# Tuning a minibinder against a Pseudonocardia Hsp90 activator homologue

A helical histidine was the most distinctive residue of this site, with a ring that can both hydrogen-bond and pack against nonpolar side chains. An arginine and a methionine lay nearby, along with an open loop and a leucine-bearing helix. The target was the Activator of Hsp90 ATPase homologue 1/2-like C-terminal domain-containing protein from an unclassified Pseudonocardia, and the binder had 76 residues. Every structure and binding outcome here was computed, and none was measured.

Target sequence: MVSTAHAAATVMDAPASAAFELLRDPAMHRHFDGSAVVGEPTTAEILSGVGQVFTMNMTYIDGDTVEHYLSDNILTMFDLNRTIAWTTAVHGGSPLGWTWRYDLAPTGDGTQVRLTYDWSDAPAATIRRFGVPLVGPDRLAESLRLLAALCASAQ

Starting binder: REYTDKQIRLAFQFFQHFYYYRNPPFREEMEELGFDSENPDSITPEAIEKLKEKSPEMYEAFLKYREDFFEDLENQ

The binder met the target through its first and fourth helices and its C-terminal residue. Each variant was built on, and compared with, the best design so far. All substitutions were in the binder.

## Arginine 22 to methionine, aspartate 68 to isoleucine

This variant was a drop, predicted to bind far worse than the start. Arg22 had hydrogen-bonded to the target backbone at Ala36, Val37 and Val38, while Asp68 formed a salt bridge with target Arg30. Neither nonpolar replacement could do such work, which may explain why no reliable complex emerged.

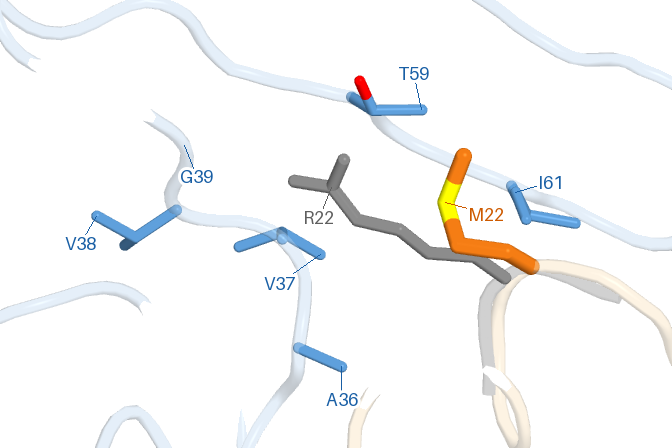
Arginine 22 to methionine near target Ala36, Val37 and Val38, with the old side chain gray, the new one orange and target residues blue. Throughout, dashed lines are the polar contacts of just the one model drawn; only those that persist from model to model count as bonds in the text.

## Phenylalanine 14 to tryptophan, glutamine 76 to aspartate

When these substitutions were applied, predicted binding weakened sharply. Phe14 had rested on target Leu146, Ala149 and Leu150, and Gln76 on target Leu22 and Met28. The variant's placement was uncertain, but a larger ring or a charge could plausibly have disturbed these nonpolar patches.

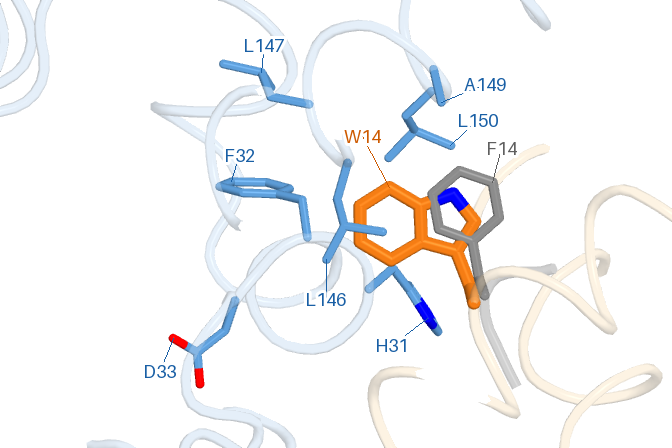
Phenylalanine 14 to tryptophan, laid onto the earlier pose, near target Leu146, Ala149 and Leu150.

## Phenylalanine 14 to leucine, phenylalanine 18 to arginine

With this pair introduced, the modelled complex was tighter, and both substitutions were carried forward. Leu14 kept target Leu146 and Leu150, trading Ala149 for His31. Phe18 had only packed against target Arg30, whereas Arg18 hydrogen-bonded to the backbone of Arg30 and Val38, despite the like charge nearby.

Arginine suits exposed backbone carbonyls, so those bonds may have helped, as may the smaller side chain at 14. The gain came even though binder Arg22 lost its bonds to Val37 and Val38 and Asp68 lost its salt bridge.

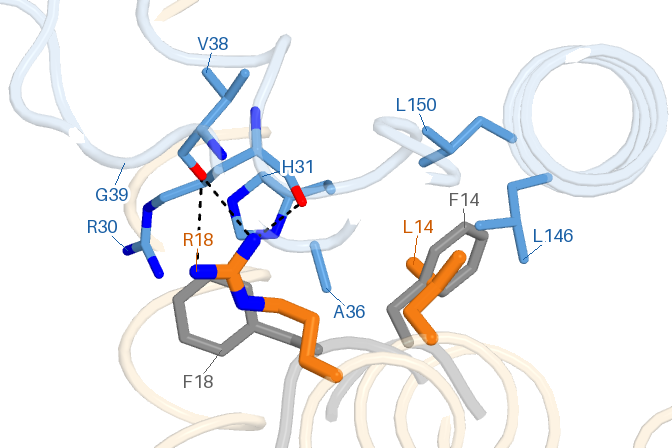
Phenylalanine 14 to leucine and phenylalanine 18 to arginine, with target Arg30, His31, Val38, Leu146 and Leu150.

## Phenylalanine 69 to histidine, glutamine 76 to tyrosine

Bearing these substitutions, the binder was predicted to bind much less strongly. Phe69 had covered target His31 and Leu150, and Gln76 now hydrogen-bonded to the backbone of target Glu21. With no trustworthy structure, a more polar ring at 69 and a bulkier terminus both remained suspects.

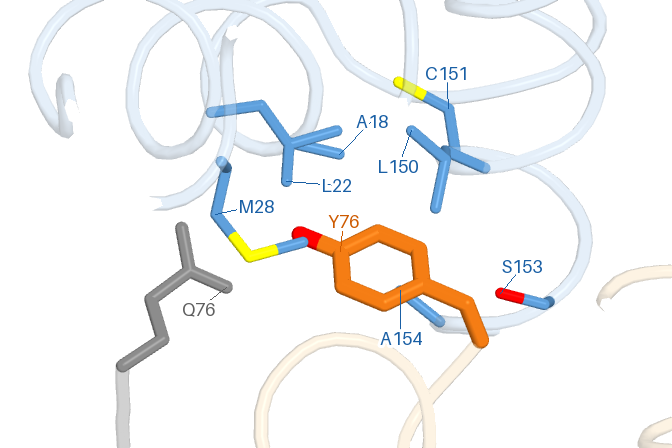
Glutamine 76 to tyrosine, laid onto the earlier pose, near target Leu22 and Met28.

## Histidine 17 to lysine, leucine 73 to valine

This binder engaged the target far less tightly in prediction than the best design so far, and found no convincing position. His17 had hydrogen-bonded to the backbone of target Gly34 and packed against Gly34, Glu142 and Leu146, while Leu73 only grazed target Met28. Losing the compact ring seemed the likelier cause, though it was not tested alone.

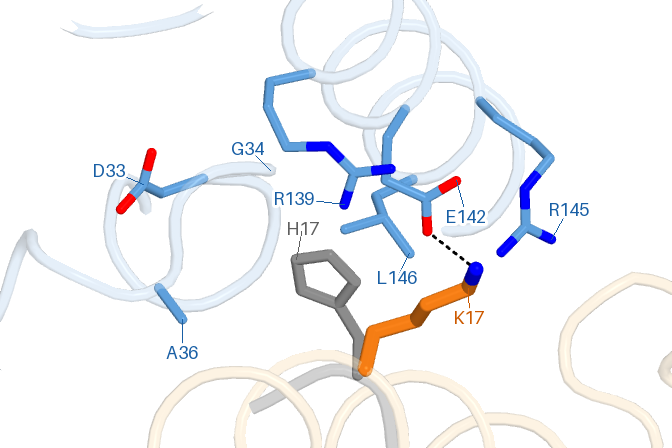
Histidine 17 to lysine near target Gly34, Glu142 and Leu146.

## Leucine 10 to lysine, leucine 14 to methionine

The predicted grip of this variant loosened greatly. Leu10 had packed on target Ala149; Lys10 hydrogen-bonded to its backbone and leaned on Ser153. Met14 retained target Leu146 and Leu150 but lost His31. The new hydrogen bond apparently did not repay giving up leucines against a largely nonpolar helix face.

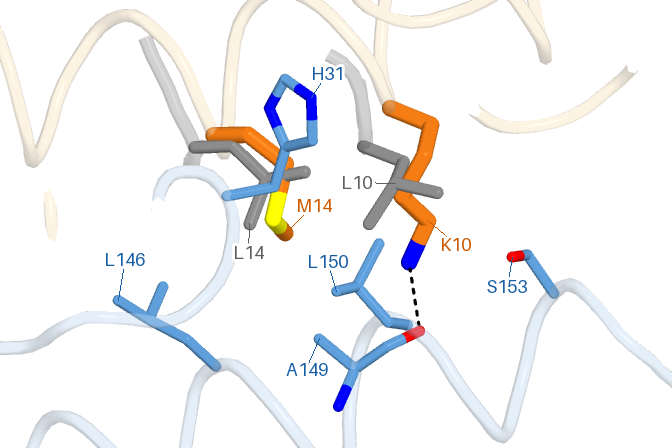
Leucine 10 to lysine and leucine 14 to methionine, with target His31, Leu146, Ala149, Leu150 and Ser153.

## Arginine 18 to lysine, phenylalanine 69 to tyrosine

This variant was a drop, with far worse computed binding and no dependable complex. Lysine kept the charge but lacked the branched head with which Arg18 had bridged the target backbone at Arg30 and Val38. Tyrosine added a hydroxyl to the ring that had packed on target His31 and Leu150. Either could have been responsible.

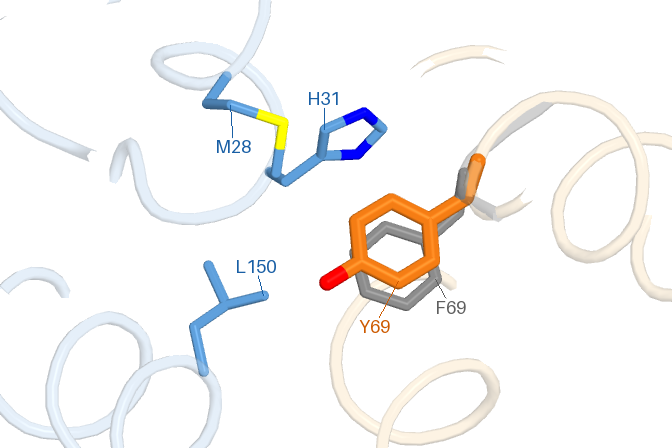
Phenylalanine 69 to tyrosine, laid onto the earlier pose, near target Met28, His31 and Leu150.

## Phenylalanine 26 to glycine, phenylalanine 69 to leucine

When these were applied, predicted binding strengthened, and the variant became the best design so far. Position 26, in the binder's second helix, made no lasting target contact before or after. Leu69 kept target His31 and released Leu150, while binder Leu10 gained Leu150 and Leu73 settled onto target Met28. A smaller residue at 69 may have let the helices seat better, although an indirect effect of Gly26 could not be excluded.

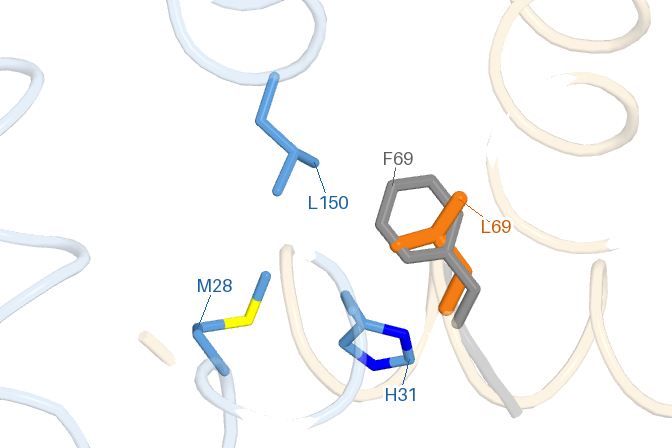
Phenylalanine 69 to leucine, with target Met28, His31 and Leu150.

## Leucine 14 to methionine, tyrosine 21 to asparagine

With these introduced, the modelled complex was weaker. Met14 touched the same target leucines, Leu146 and Leu150, as its predecessor. Asn21 preserved the tyrosine's contact with target Ala36 and its hydrogen bond to Arg139, but no longer packed against that arginine. This suggested that packing at 21 mattered, though Met14 had now appeared in two weaker variants.

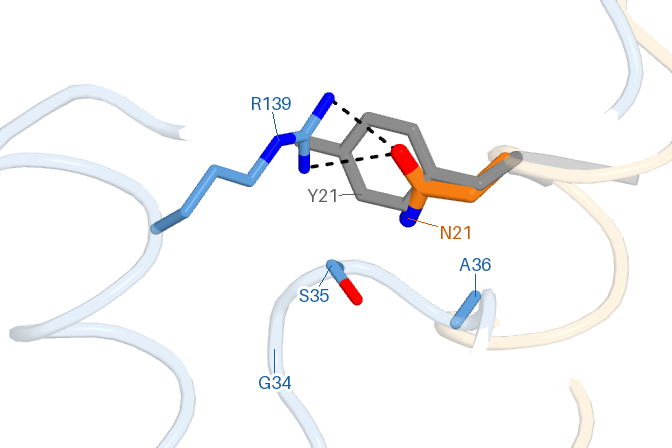
Tyrosine 21 to asparagine near target Ala36 and Arg139.

## Leucine 10 to glutamate, histidine 17 to arginine

Bearing this pair, the binder was expected to bind much less strongly. Glu10 exchanged packing on target Ala149, Leu150 and Ser153 for a hydrogen bond to Ser153. Arg17 made a salt bridge with target Glu142, but lost Gly34 and approached the positive Arg145. Binder Leu14 also slipped off Leu150. The new polar contacts probably could not offset these losses.

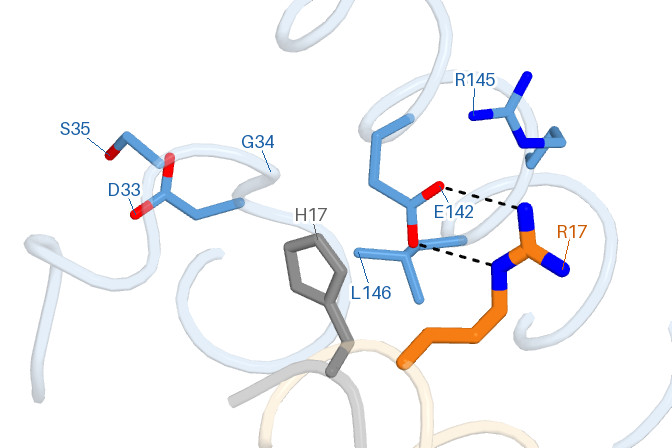
Histidine 17 to arginine near target Gly34, Glu142, Arg145 and Leu146.

## Aspartate 72 to tyrosine, leucine 73 to tyrosine

The binder with both tyrosines was computed to engage far less tightly than the best design so far. Asp72 had formed a salt bridge with target Arg30 and a hydrogen bond with His31; Tyr72 gave these up to pack on Met28. Tyr73 left Met28 and only brushed Leu150 and Ser153. Binder Gln76 also lost its backbone bond, so the rings seemed to have unsettled this whole end.

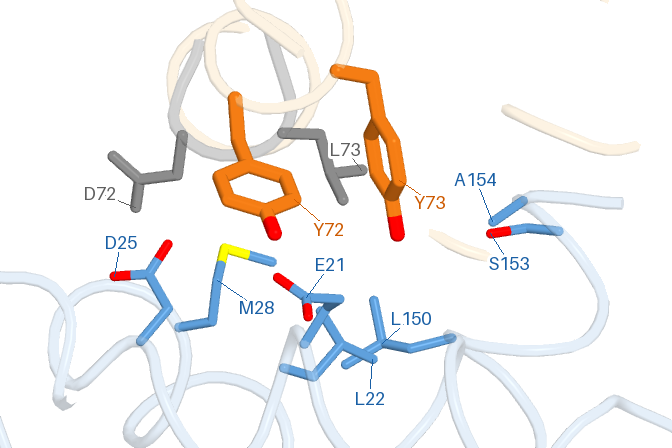
Aspartate 72 to tyrosine and leucine 73 to tyrosine, with target Met28, Leu150 and Ser153.

## Tyrosine 65 to phenylalanine, leucine 73 to glycine

The predicted grip loosened drastically, leaving the binder's position unresolved. Phe65 lacked the hydroxyl with which Tyr65 had hydrogen-bonded to target His31. Gly73 removed the side chain that had covered target Met28, and glycine also tends to destabilize helices. The two effects could not be separated.

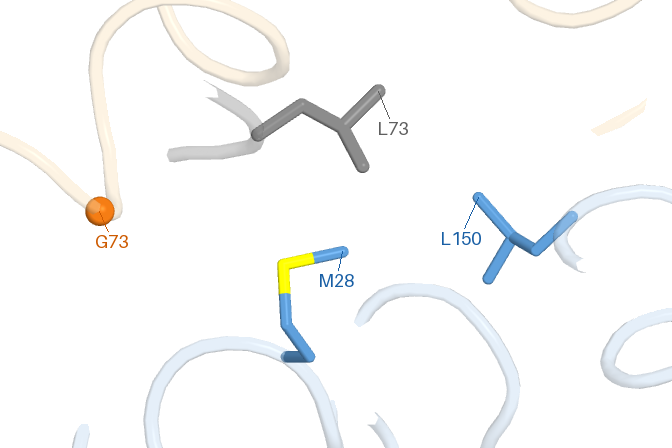
Leucine 73 to glycine, laid onto the earlier pose, near target Met28 and Leu150.

## Tyrosine 21 to methionine, glutamine 76 to methionine

This variant was a keeper, predicted to bind better, and later variants were built on it. Met21 lost the hydrogen bond to target Arg139 but packed against Ser35, Ala36 and Arg139. Met76 replaced a backbone bond to target Glu21 with packing on target Glu21, Leu22 and Met28. Flexible nonpolar chains seemed to suit these edges of the site, though neither substitution could claim the gain alone.

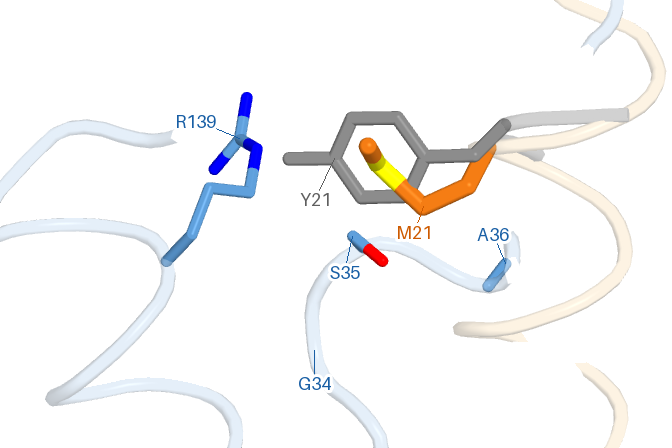
Tyrosine 21 to methionine, with target Ser35, Ala36 and Arg139.

## Glutamine 13 to tyrosine, aspartate 72 to leucine

When these were applied, predicted binding weakened. Gln13 had scarcely reached target Arg145 and Ala149, whereas Tyr13 packed on Leu146 and Ala149. Leu72 lay against target Ala27 and Met28, abandoning the aspartate's bonds to Arg30 and His31. The added packing apparently did not cover that loss.

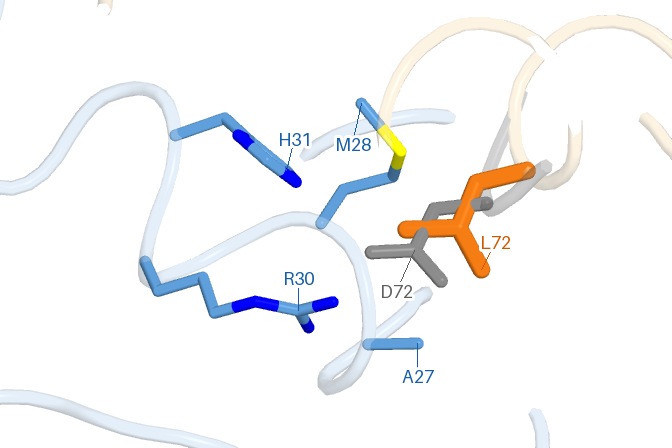
Aspartate 72 to leucine near target Ala27, Met28, Arg30 and His31.

## Arginine 22 to phenylalanine, leucine 73 to tyrosine

With these rings introduced, the modelled complex was much weaker. Phe22 packed on target Ala36, Thr59 and Ile61 as the arginine had, but could not hydrogen-bond to the Ala36 backbone. Tyr73 kept target Met28 and added packing and a backbone bond at Leu150, while binder Met21 lost Ser35. These modest contact changes did not fully explain so large a fall.

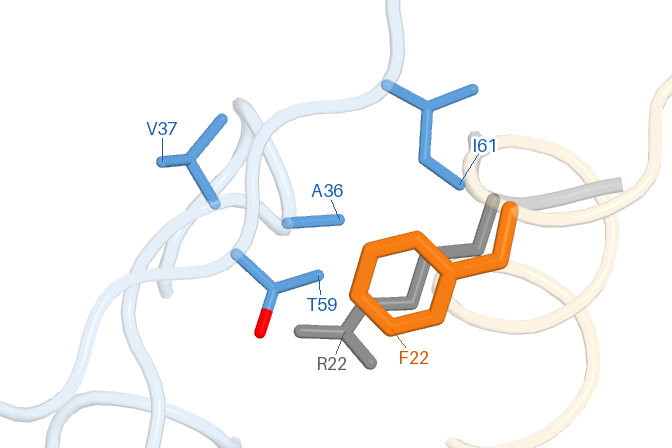
Arginine 22 to phenylalanine, with target Ala36, Thr59 and Ile61.

## Arginine 18 to tryptophan, methionine 21 to arginine

Bearing these substitutions, the binder was predicted to bind less strongly. Trp18 made no persistent contact, forfeiting the bonds to the target backbone at Arg30 and Val38. Arg21 stayed on target Ala36 and hydrogen-bonded to the backbone of Ser35 and Ile61, but stopped packing on Arg139. Backbone bonds from 21 seemed an incomplete replacement for what was lost.

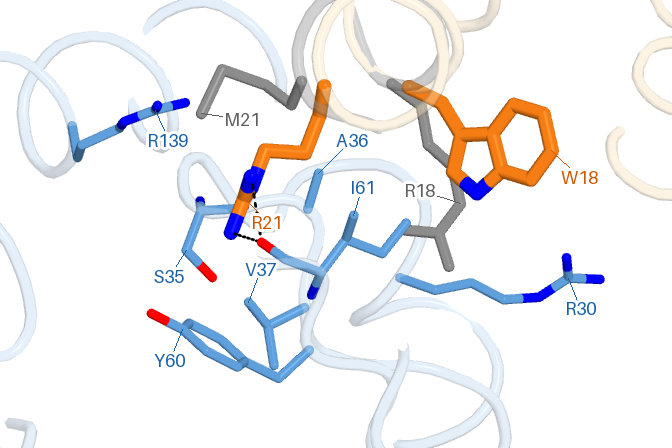
Arginine 18 to tryptophan and methionine 21 to arginine, with target Arg30, Ser35, Ala36, Ile61 and Arg139.

## Threonine 44 to serine, aspartate 72 to leucine

This binder engaged the target less tightly in prediction than the best design so far. Position 44, in a binder loop, had no steady target contact with either side chain. Leu72 again traded the bonds to target Arg30 and His31 for packing on Ala27 and Met28. With so mild a companion substitution, this was the clearest evidence that Asp72 mattered.

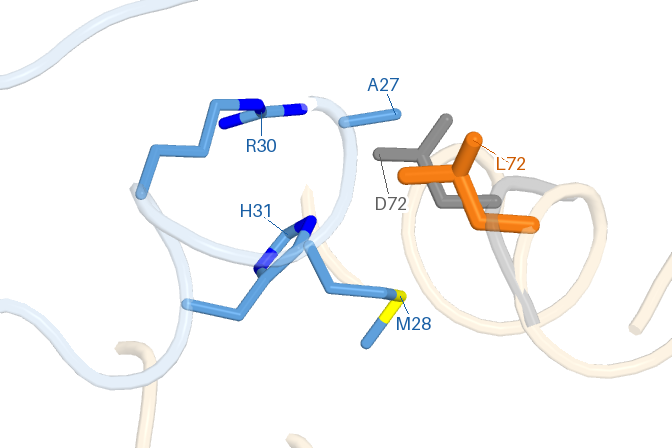
Aspartate 72 to leucine, with target Ala27, Met28, Arg30 and His31.

## Leucine 10 to phenylalanine, tyrosine 65 to histidine

The predicted grip of this variant loosened markedly. Phe10 covered target Ala149, Leu150 and Ser153, just as leucine had. His65 hardly reached target His31, losing the tyrosine's packing and hydrogen bond, although binder Asp68 regained its salt bridge with Arg30. The shorter ring at 65 was the more likely cause.

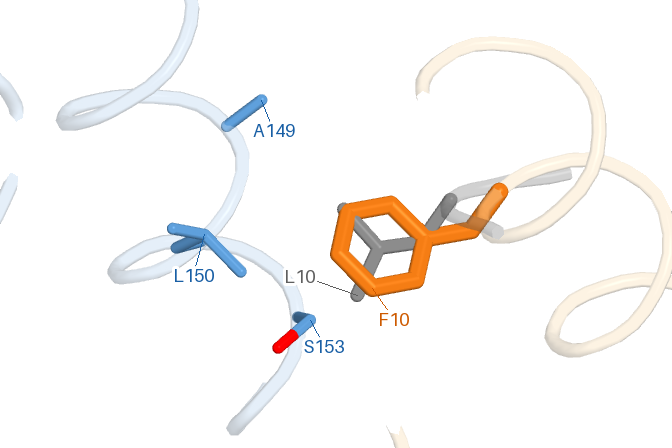
Leucine 10 to phenylalanine, with target Ala149, Leu150 and Ser153.

## Leucine 69 to valine, leucine 73 to isoleucine

This variant brought no real gain or loss in predicted binding, and was not carried forward. Val69 still packed on target His31, and Ile73 on Met28. Both positions appeared to tolerate a modest change of aliphatic shape.

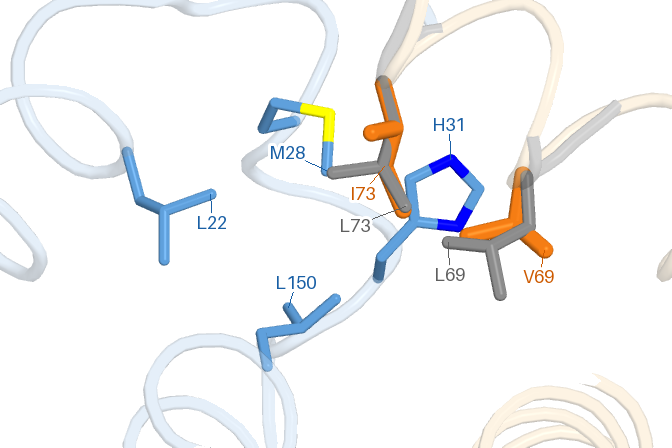
Leucine 69 to valine and leucine 73 to isoleucine, with target Met28 and His31.

## The final design and what the target wanted

The best design overall carried Leu14, Arg18, Met21, Gly26, Leu69 and Met76. It was predicted to bind far better than the start, with a confidently modelled interface.

Final binder: REYTDKQIRLAFQLFQHRYYMRNPPGREEMEELGFDSENPDSITPEAIEKLKEKSPEMYEAFLKYREDLFEDLENM

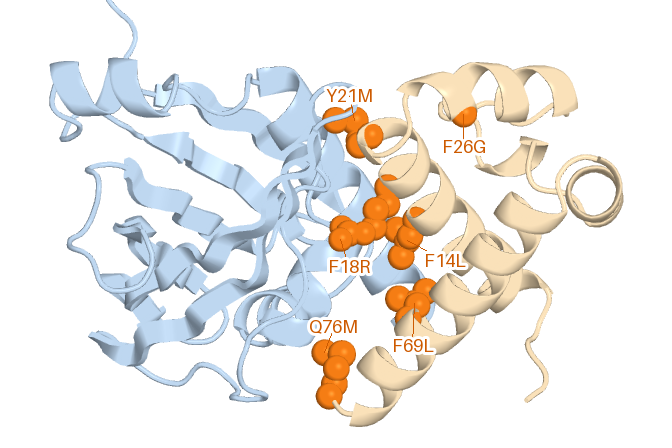
The whole final complex, with the target pale blue, the binder pale orange and side chains that differ from the start as orange spheres.

Because substitutions came in pairs, these preferences were inferences. On the binder's first helix, the predictions favored leucines at 10 and 14 against the target helix bearing Leu146 and Leu150, and His17 between target Gly34 and Glu142. They favored arginines at 18 and 22 to bond to the target backbone at Arg30, Ala36 and Val38, and methionine at 21 to lie along Ser35, Ala36 and Arg139.

On the fourth helix, they favored Tyr65 and Asp72 as hydrogen-bonding partners for target His31, with Asp72 also pairing with Arg30. Aliphatic side chains suited 69 and 73, against target His31 and Met28, and methionine suited 76, beside target Leu22.

The predictions argued against charge at 10, polar rings at 69, glycine or tyrosine at 73, and replacing His17, Arg18, Arg22, Tyr65 or Asp72. Above all, they favored keeping those polar anchors and fitting moderately sized nonpolar side chains around them.